Binder edits against a DUF4387 domain-containing protein from Bacillota

Target sequence: MRLMDYAEVIRSKNASPFITTLDIFFSDGEKYQTVRDSEAITPQAIAELYKIPLEDVLGIWFVDECLGIKISFLKPVPSDDPTCADLYGAQQSSPLFELNID

Starting minibinder sequence: LSYLDFKEFVKKYKKENRDVLIFRILRFIVVTAPDEEEAREDVREILSLAEDEKLYEVVKEEAKFLSEKNREIILKIADEVREEERKLNQ

The predicted pose of the binder on its target:
Amino acid sequence: MRLMDYAEVIRSKNASPFITTLDIFFSDGEKYQTVRDSEAITPQAIAELYKIPLEDVLGIWFVDECLGIKISFLKPVPSDDPTCADLYGAQQSSPLFELNID
Amino acid sequence: LSYLDFKEFVKKYKKENRDVLIFRILRFIVVTAPDEEEAREDVREILSLAEDEKLYEVVKEEAKFLSEKNREIILKIADEVREEERKLNQ
């Protein structure tokens, strides 16, 4: 199943000009625990999904009492590829939607 | 189905546990915020969009379990938004 099949909200926000924050919120404790315990959300997985260096993943916070996960990373450098603009502003959360959860 | 942001969730989620989930979102925001002012802005936005008097009772009861700092953030903004809503409805 995909992360979007478990999570109720998957959003992105610019925490600063250089930092993107992703928020994953669950309405069901079992769904949250399944995703957390799957270990699918790791700094390595985020770095691969967003095509950034591992050291640019600033943190992943699993907040059990809120059934939520926060991810922060440094924004990638602009490139000549037109799809890079989508990663900067419009659809920062979309790579997370299709993430496989065992 | 996943919502693209908390605003969309607040506007469209209509099940009976909505107020509890909205408070959980507020808690998530204040617990994980790197910047207090940004947390205040997010909390205000969510509460203003909810437009739900029962939510304020949930907020008042559940905020008791937060740290003093986070409780004050949520309760102060809740009072301000509620007052603003009353003025608009007069």
């Amino acid at each position: 199943m995909r992360l979007m099949d478990y999570a109720e909200v998957i959003r992105s926000k610019n925490a600063s000009p250089f930092i993107t924050t992703l928020d994953i919120f669950f309405s069901d404790g079992e769904k949250y625990q399944t995703v957390r315990d799957s270990e699918a959300i790791t700094p390595q997985a985020i770095a691969e999904l967003y095509k950034i260096p591992l050291e640019d993943v600033l943190g992943i916070w699993f907040v059990d009492e809120c059934l939520g996960i926060k991810i922060s990373f440094l924004k990638p450098v602009p490139s000549d590829d037109p799809t890079c603009a989508d990663l900067y502003g419009a659809q920062q959360s979309s790579p997370l939607f299709e993430l496989n959860i065992d | 189905l996943s919502y693209l942001d908390f605003k969309e969730f607040v506007k469209k989620y209509k099940k009976e546990n909505r107020d509890v989930l909205i408070f959980r979102i507020l808690r998530f925001i204040v617990v994980t915020a790197p910047d207090e002012e940004e947390a205040r802005e997010d909390v205000r936005e969510i509460l203003s969009l909810a437009e739900d008097e029962k939510l304020y009772e949930v907020v008042k009861e559940e905020a008791k379990f937060l740290s003093e700092k986070n409780r004050e953030i949520i309760l102060k903004i809740a009072d301000e938004v509620r007052e603003e809503e009353r003025k608009l409805n007069q």

The site centred on the target's strands, which presented hydrophobic V9, I10, F25, W61 and V63 among charged E8, R11, K13, D23 and K70. Helical residues M4, E65, C66 and F97 and loop residue S27 also formed part of it. The 90-residue binder met this surface with its N-terminal loop and first three helices, and F28 on its helix 2 lay against target D23, V63, C66 and G68 to K70.

All structures and outcomes here were computed predictions, not laboratory measurements. Each candidate was built on and compared with the baseline, the best design up to that point.

The predicted effect of S2N, Y3P and F6L on binding was positive. Binder Y3, in the N-terminal loop, had made backbone hydrogen bonds with target E8 and I10. P3 gave these up and nestled against target M4, V9, I10 and F97, while binder L4 took up a backbone bond with E8. Proline's compact ring plausibly suited this hydrophobic patch. On helix 1, L6 kept the phenylalanine's contacts with target V9, R11 and F25 but not D23, and N2 made only glancing contact. No edit could be credited alone, and all three entered the baseline.

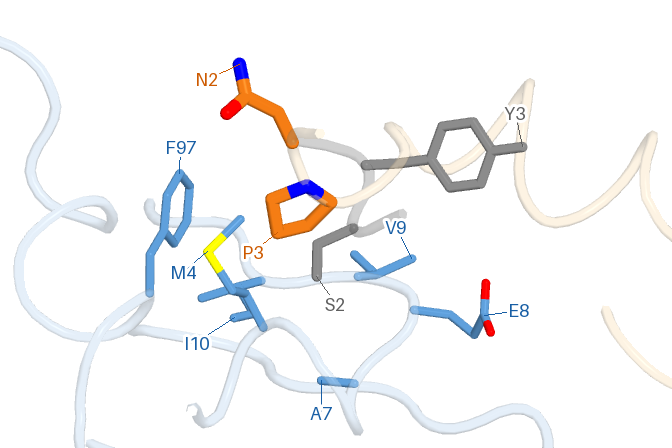
Y3P and S2N near target M4, A7, E8, V9, I10 and F97, with old side chains in gray, new ones in orange and target residues in blue. These views use one predicted model apiece and draw its polar contacts as dashes; the text follows the consensus of the predictions, so the two can differ.

With L1F, T32E and E38L, the candidate was likely a far poorer binder than the baseline, and no reliable complex emerged. Binder L1 and E38 had only grazed the target, whereas T32 on helix 2 had rested on target W61 and K70 and hydrogen-bonded to K70 through its backbone. That made T32E a natural suspect, despite the favorable charge of a glutamate near lysine, but the edits could not be separated.

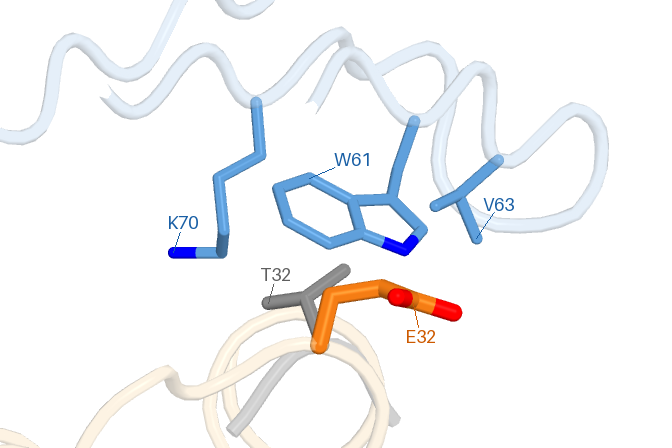
T32E beside target W61, V63 and K70.

The R27K variant showed essentially unchanged predicted binding. On helix 2, lysine lay against target E65 and C66 as arginine had, but lost the salt bridge with E65. That bridge therefore appeared dispensable, at least with a long, positive side chain still in place. The baseline kept R27.

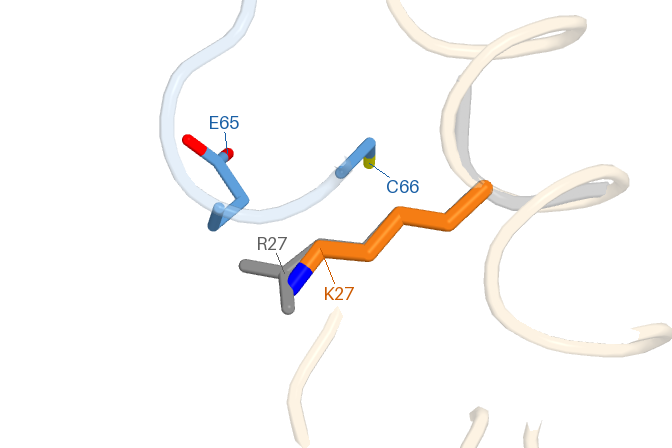
R27K beside target E65 and C66.

Carrying P3A, F9L and D42T, the binder was predicted to hold the target far more loosely, and it could not be placed with confidence. Binder P3 had occupied the hydrophobic patch, F9 on helix 1 had covered target E8, V9, F25 and S27, and D42 on helix 3 had paired with target K13. Shrinking two hydrophobic side chains and removing a charge could each have contributed. None was kept.

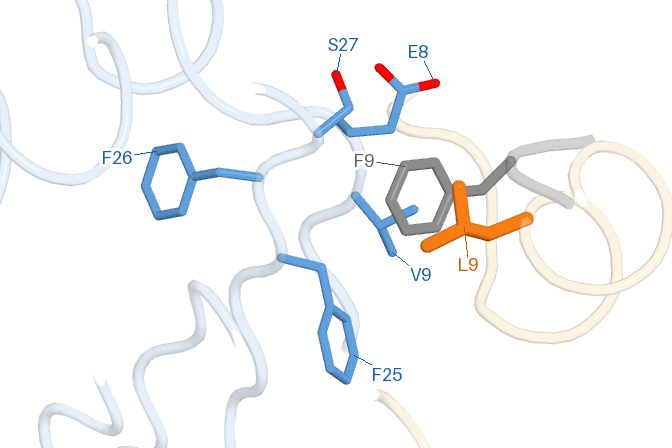
F9L among target E8, V9, F25, F26 and S27.

The complex bearing R24L was likely much looser than the baseline's, with no dependable binding arrangement. Binder R24, on helix 2, had hydrogen-bonded to the backbone of target F26 and C66 while lying along C66 and L67. Leucine has neither arginine's reach nor its side-chain donors, so this lone edit suggested that those bonds anchored the helix. R24 stayed.

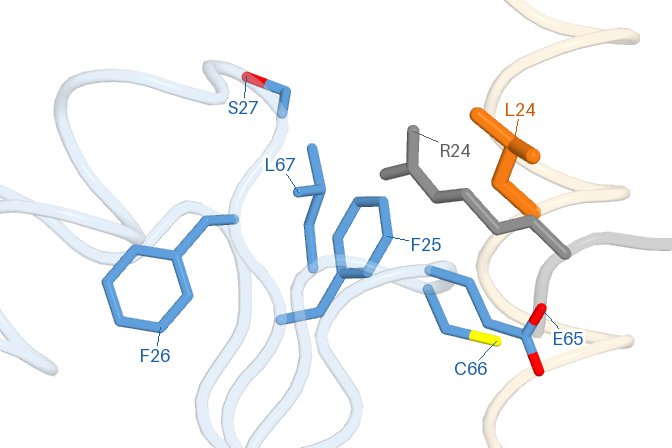
R24L near target F25, F26, S27, E65, C66 and L67.

Under L1S, the modelled interface became stronger. The binder's first residue only brushed target M4, whether leucine or serine, so the contacts did not explain the gain. A small polar residue may simply have suited a largely exposed chain end. S1 joined the baseline.

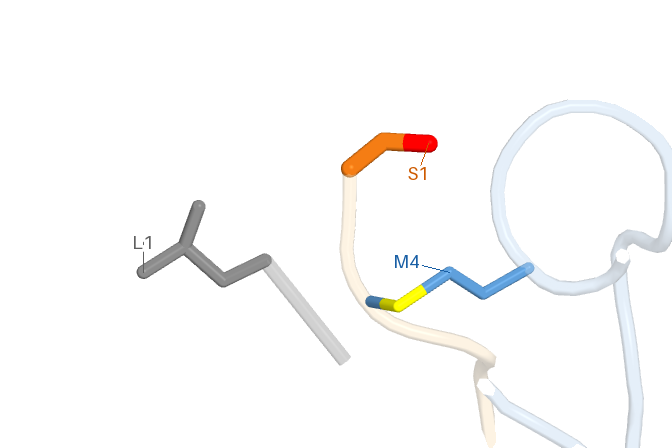
L1S near target M4.

K12N had a negative effect on predicted binding. Binder K12, on helix 1, had formed a salt bridge with target E8, while the shorter, neutral asparagine found no lasting contact. Binder V31 also came away from target V63. The charge pair probably helped seat helix 1, and K12 was retained.

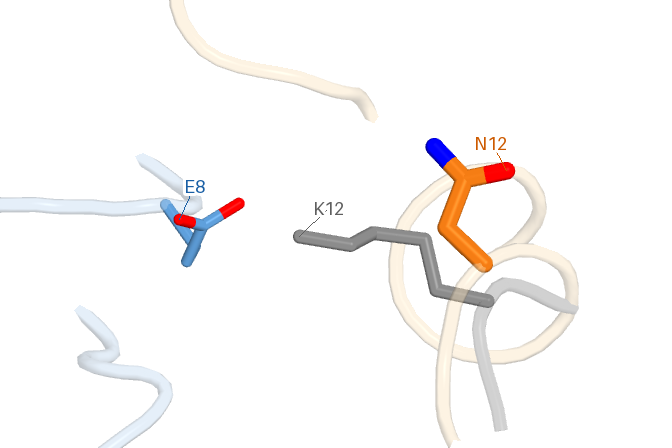
K12N beside target E8.

D42E left the binder likely on par with the baseline. Glutamate preserved the salt bridge from helix 3 to target K13, though its longer side chain brought negative charge close to target D23. Either acid seemed able to serve, and the baseline kept D42.

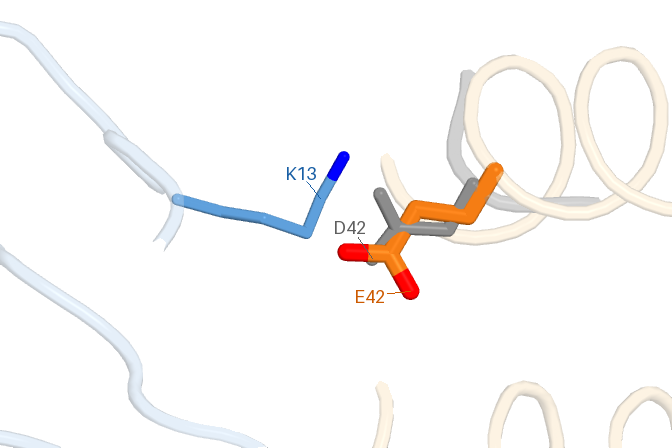
D42E beside target K13.

The variant with D5S, L21F and R27L showed poorer predicted binding. Binder L21, on helix 2, had made no persistent contact, but F21 pressed against target E8, V9 and F25 to S27. Meanwhile binder L6 and F9 lost target F25, and F9 also lost S27, suggesting that the new ring displaced existing packing. S5 remained marginal. L27 lost the bridge to target E65, as lysine had without evident cost. The cause was not isolated, and the set was dropped.

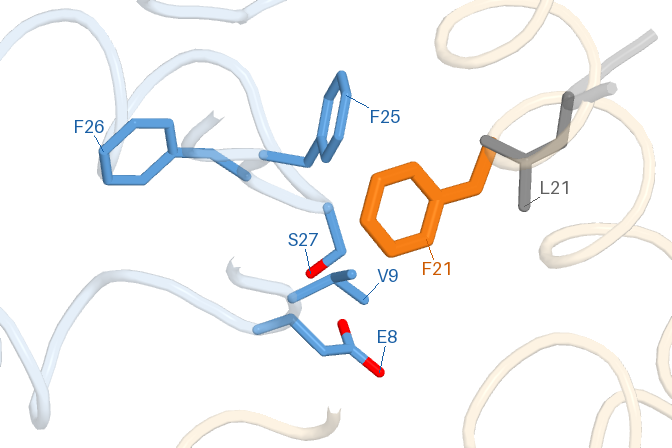
L21F among target E8, V9, F25, F26 and S27.

With V31I, the binder was expected to hold the target about as tightly as the baseline did. Both branched hydrophobic side chains rested on target V63 from helix 2, and the extra carbon found no new partner. V31 remained.

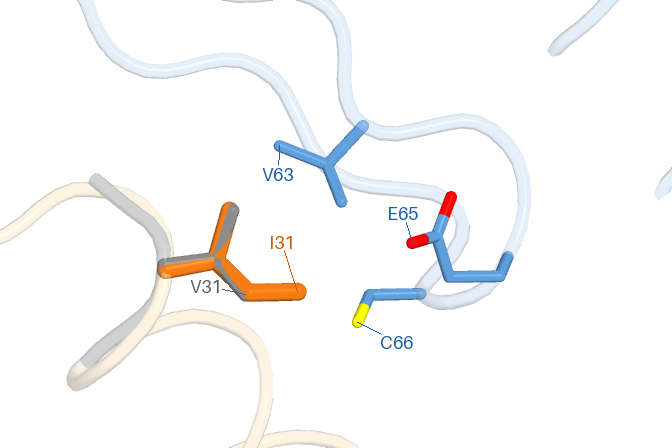
V31I near target V63, E65 and C66.

The complex bearing K54S was likely no different from the baseline's. Neither lysine nor serine at this helix 4 position kept contact with the target, consistent with a site outside the interface. The edit was not adopted.

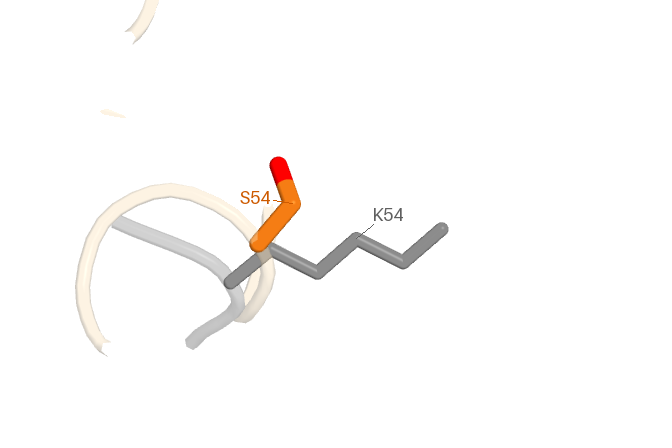
K54S, with no target residue close enough to be drawn.

Under L4H, the predicted interface became much weaker. Binder L4 had made a backbone hydrogen bond with target E8, whereas histidine merely skimmed E8, V9 and I10. The neighboring P3 also lost target V9, I10 and F97. Histidine has the same backbone groups as leucine, so its polar ring presumably acted by shifting the loop. L4 was kept.

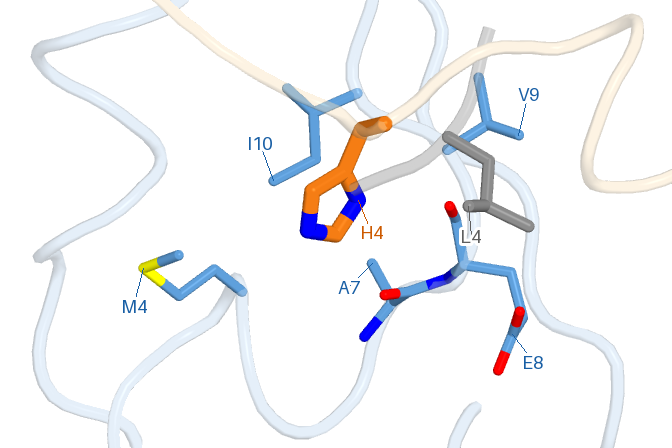
L4H near target M4, A7, E8, V9 and I10.

The computed effect of T32Y on binding was negative. Tyrosine reached target V63 as well as W61 and K70, but the backbone bond to K70 disappeared. Further along helix 2, binder R24 traded its bonds to the backbone of target F26 and C66 for one to that of E65. The bulky ring may have nudged the helix out of position, and T32 stayed.

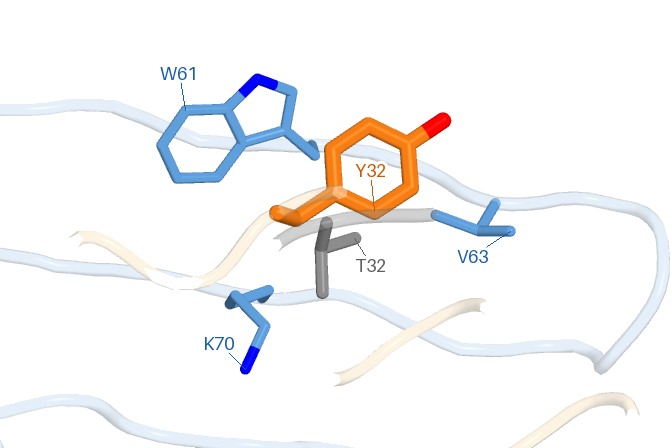
T32Y beside target W61, V63 and K70.

Together, F9Y, K12H and R24V made a likely far poorer binder, for which no trustworthy complex was obtained. Tyrosine added a hydroxyl where binder F9 met target V9 and F25, histidine replaced the lysine paired with target E8, and valine removed R24's side-chain donors. Earlier single edits at positions 12 and 24 had each been unfavorable, so this candidate said little about F9Y itself. All three were discarded.

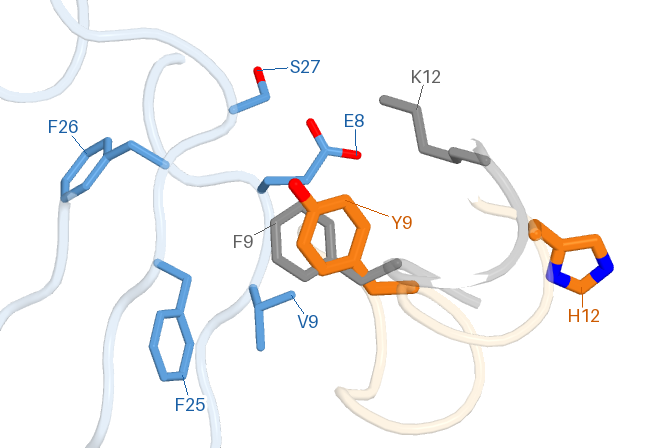
F9Y and K12H near target E8, V9, F25, F26 and S27.

The N2P, D5F and T32S variant showed weaker predicted binding. In the binder's loop, P2 and F5 only grazed target M4 and V9 respectively, like their predecessors. S32 still met target W61 and K70 but lost the backbone bond to K70, as tyrosine had. Threonine's branched shape may have helped position that backbone, although the loop edits could also have been responsible. The baseline stood.

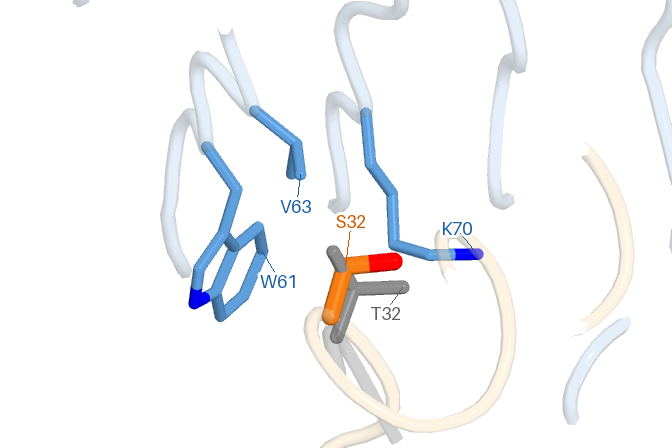
T32S beside target W61, V63 and K70.

With S1Y, N2G and I46M, the binder was predicted to hold the target much more loosely. Y1 lost serine's faint contact with target M4, G2 kept asparagine's, and M46 on helix 3 lost isoleucine's light touch on target R11. Binder E38 gained a salt bridge with target K70. These small changes did not account for so large a drop, and the edits were set aside.

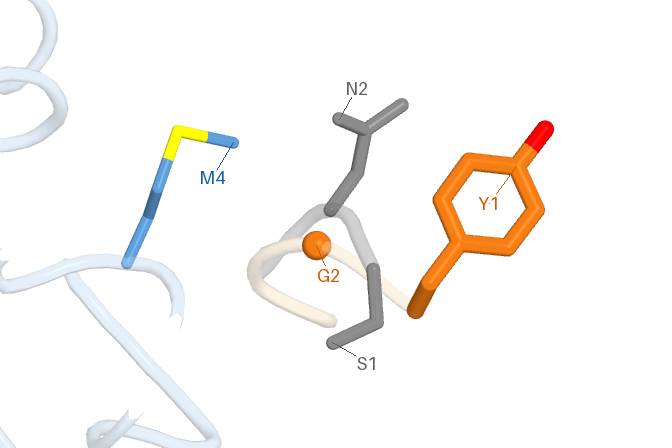
N2G and S1Y near target M4.

The complex bearing P3W was likely far looser than the baseline's. Proline had fitted against target M4, V9, I10 and F97, but tryptophan left that patch for target R11. Binder L6 and F9 both lost target F25, and new salt bridges from binder E38 and D42 to target K13 and R11 did not compensate. The large ring probably could not sit where proline had, so P3 was retained.

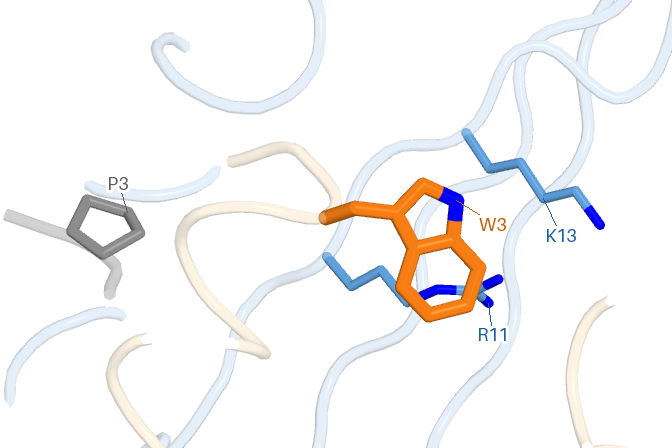
P3W near target R11 and K13, with the old binder laid onto the new pose.

Under L4I, Y13F and I25V, the modelled interface became weaker. Binder I4 kept the backbone bond with target E8, and both I4 and L6 gained one with target I10. However, L6 and F9 came off target F25. The smaller V25 on helix 2 still touched that ring, while binder F13 lost tyrosine's slight contact with target S27. Added backbone pairing apparently did not offset the lost packing, though no edit was singled out. None was carried forward.

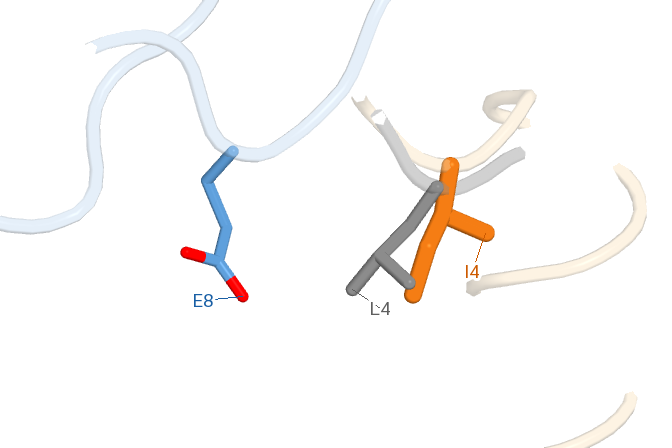
L4I beside target E8.

The predicted effect of I25W on binding was strongly negative. Binder I25 had rested on target F25, and tryptophan spread to target V9 as well. Binder L6 lost target F25, F9 lost S27 and V31 lost V63, which suggested that the large ring crowded a closely packed region. I25 stayed.

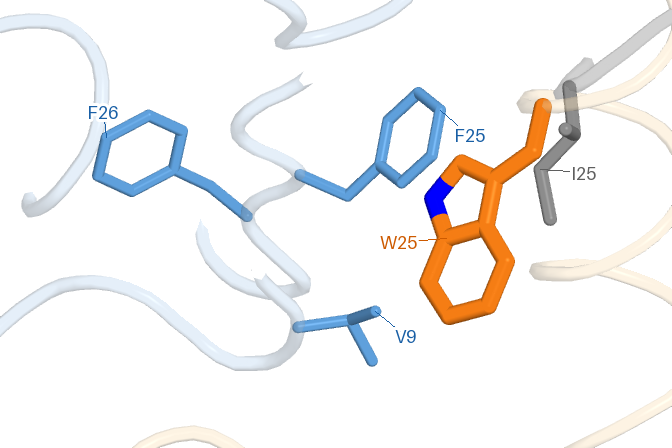
I25W near target V9, F25 and F26.

The best design overall carried L1S, S2N, Y3P and F6L. It was predicted to bind better than the start, with a confidently modelled interface.

Final minibinder sequence: SNPLDLKEFVKKYKKENRDVLIFRILRFIVVTAPDEEEAREDVREILSLAEDEKLYEVVKEEAKFLSEKNREIILKIADEVREEERKLNQ

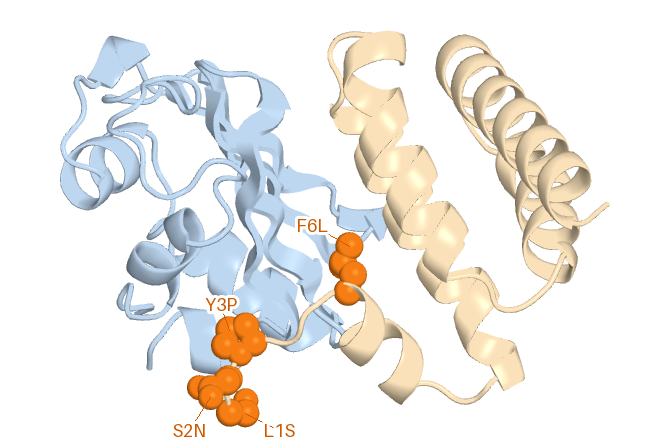
The whole final complex, with the target in pale blue, the binder in pale orange and the side chains that differ from the start as orange spheres.

The predictions favored a closely fitted hydrophobic centre. Compact P3 occupied the patch formed by target M4, V9, I10 and F97, with aliphatic L4 holding a backbone bond to target E8. Binder L6, F9 and the medium-sized I25 gathered around target F25. Aromatic F28 spanned the surface from target D23 and F25 to K70, although it was never varied. Valine or isoleucine served at binder position 31 against target V63, and threonine was preferred at 32 beside target W61 and K70.

Among polar positions, the predictions most clearly favored arginine at 24, bonded to the target's backbone, and lysine at 12, paired with target E8. Either acid served at 42 opposite target K13, as did arginine or lysine at 27 beside target E65. Binder E45 paired with target R11 but was untested, and serine was preferred to leucine at the N-terminus. The edits to avoid were tryptophan at 3 or 25, histidine at 4, tyrosine at 32, and any that stripped R24 or K12 of their polar contacts. Candidates that pulled binder L6 off target F25 were consistently predicted to bind less well, even when they gained salt bridges or hydrogen bonds elsewhere.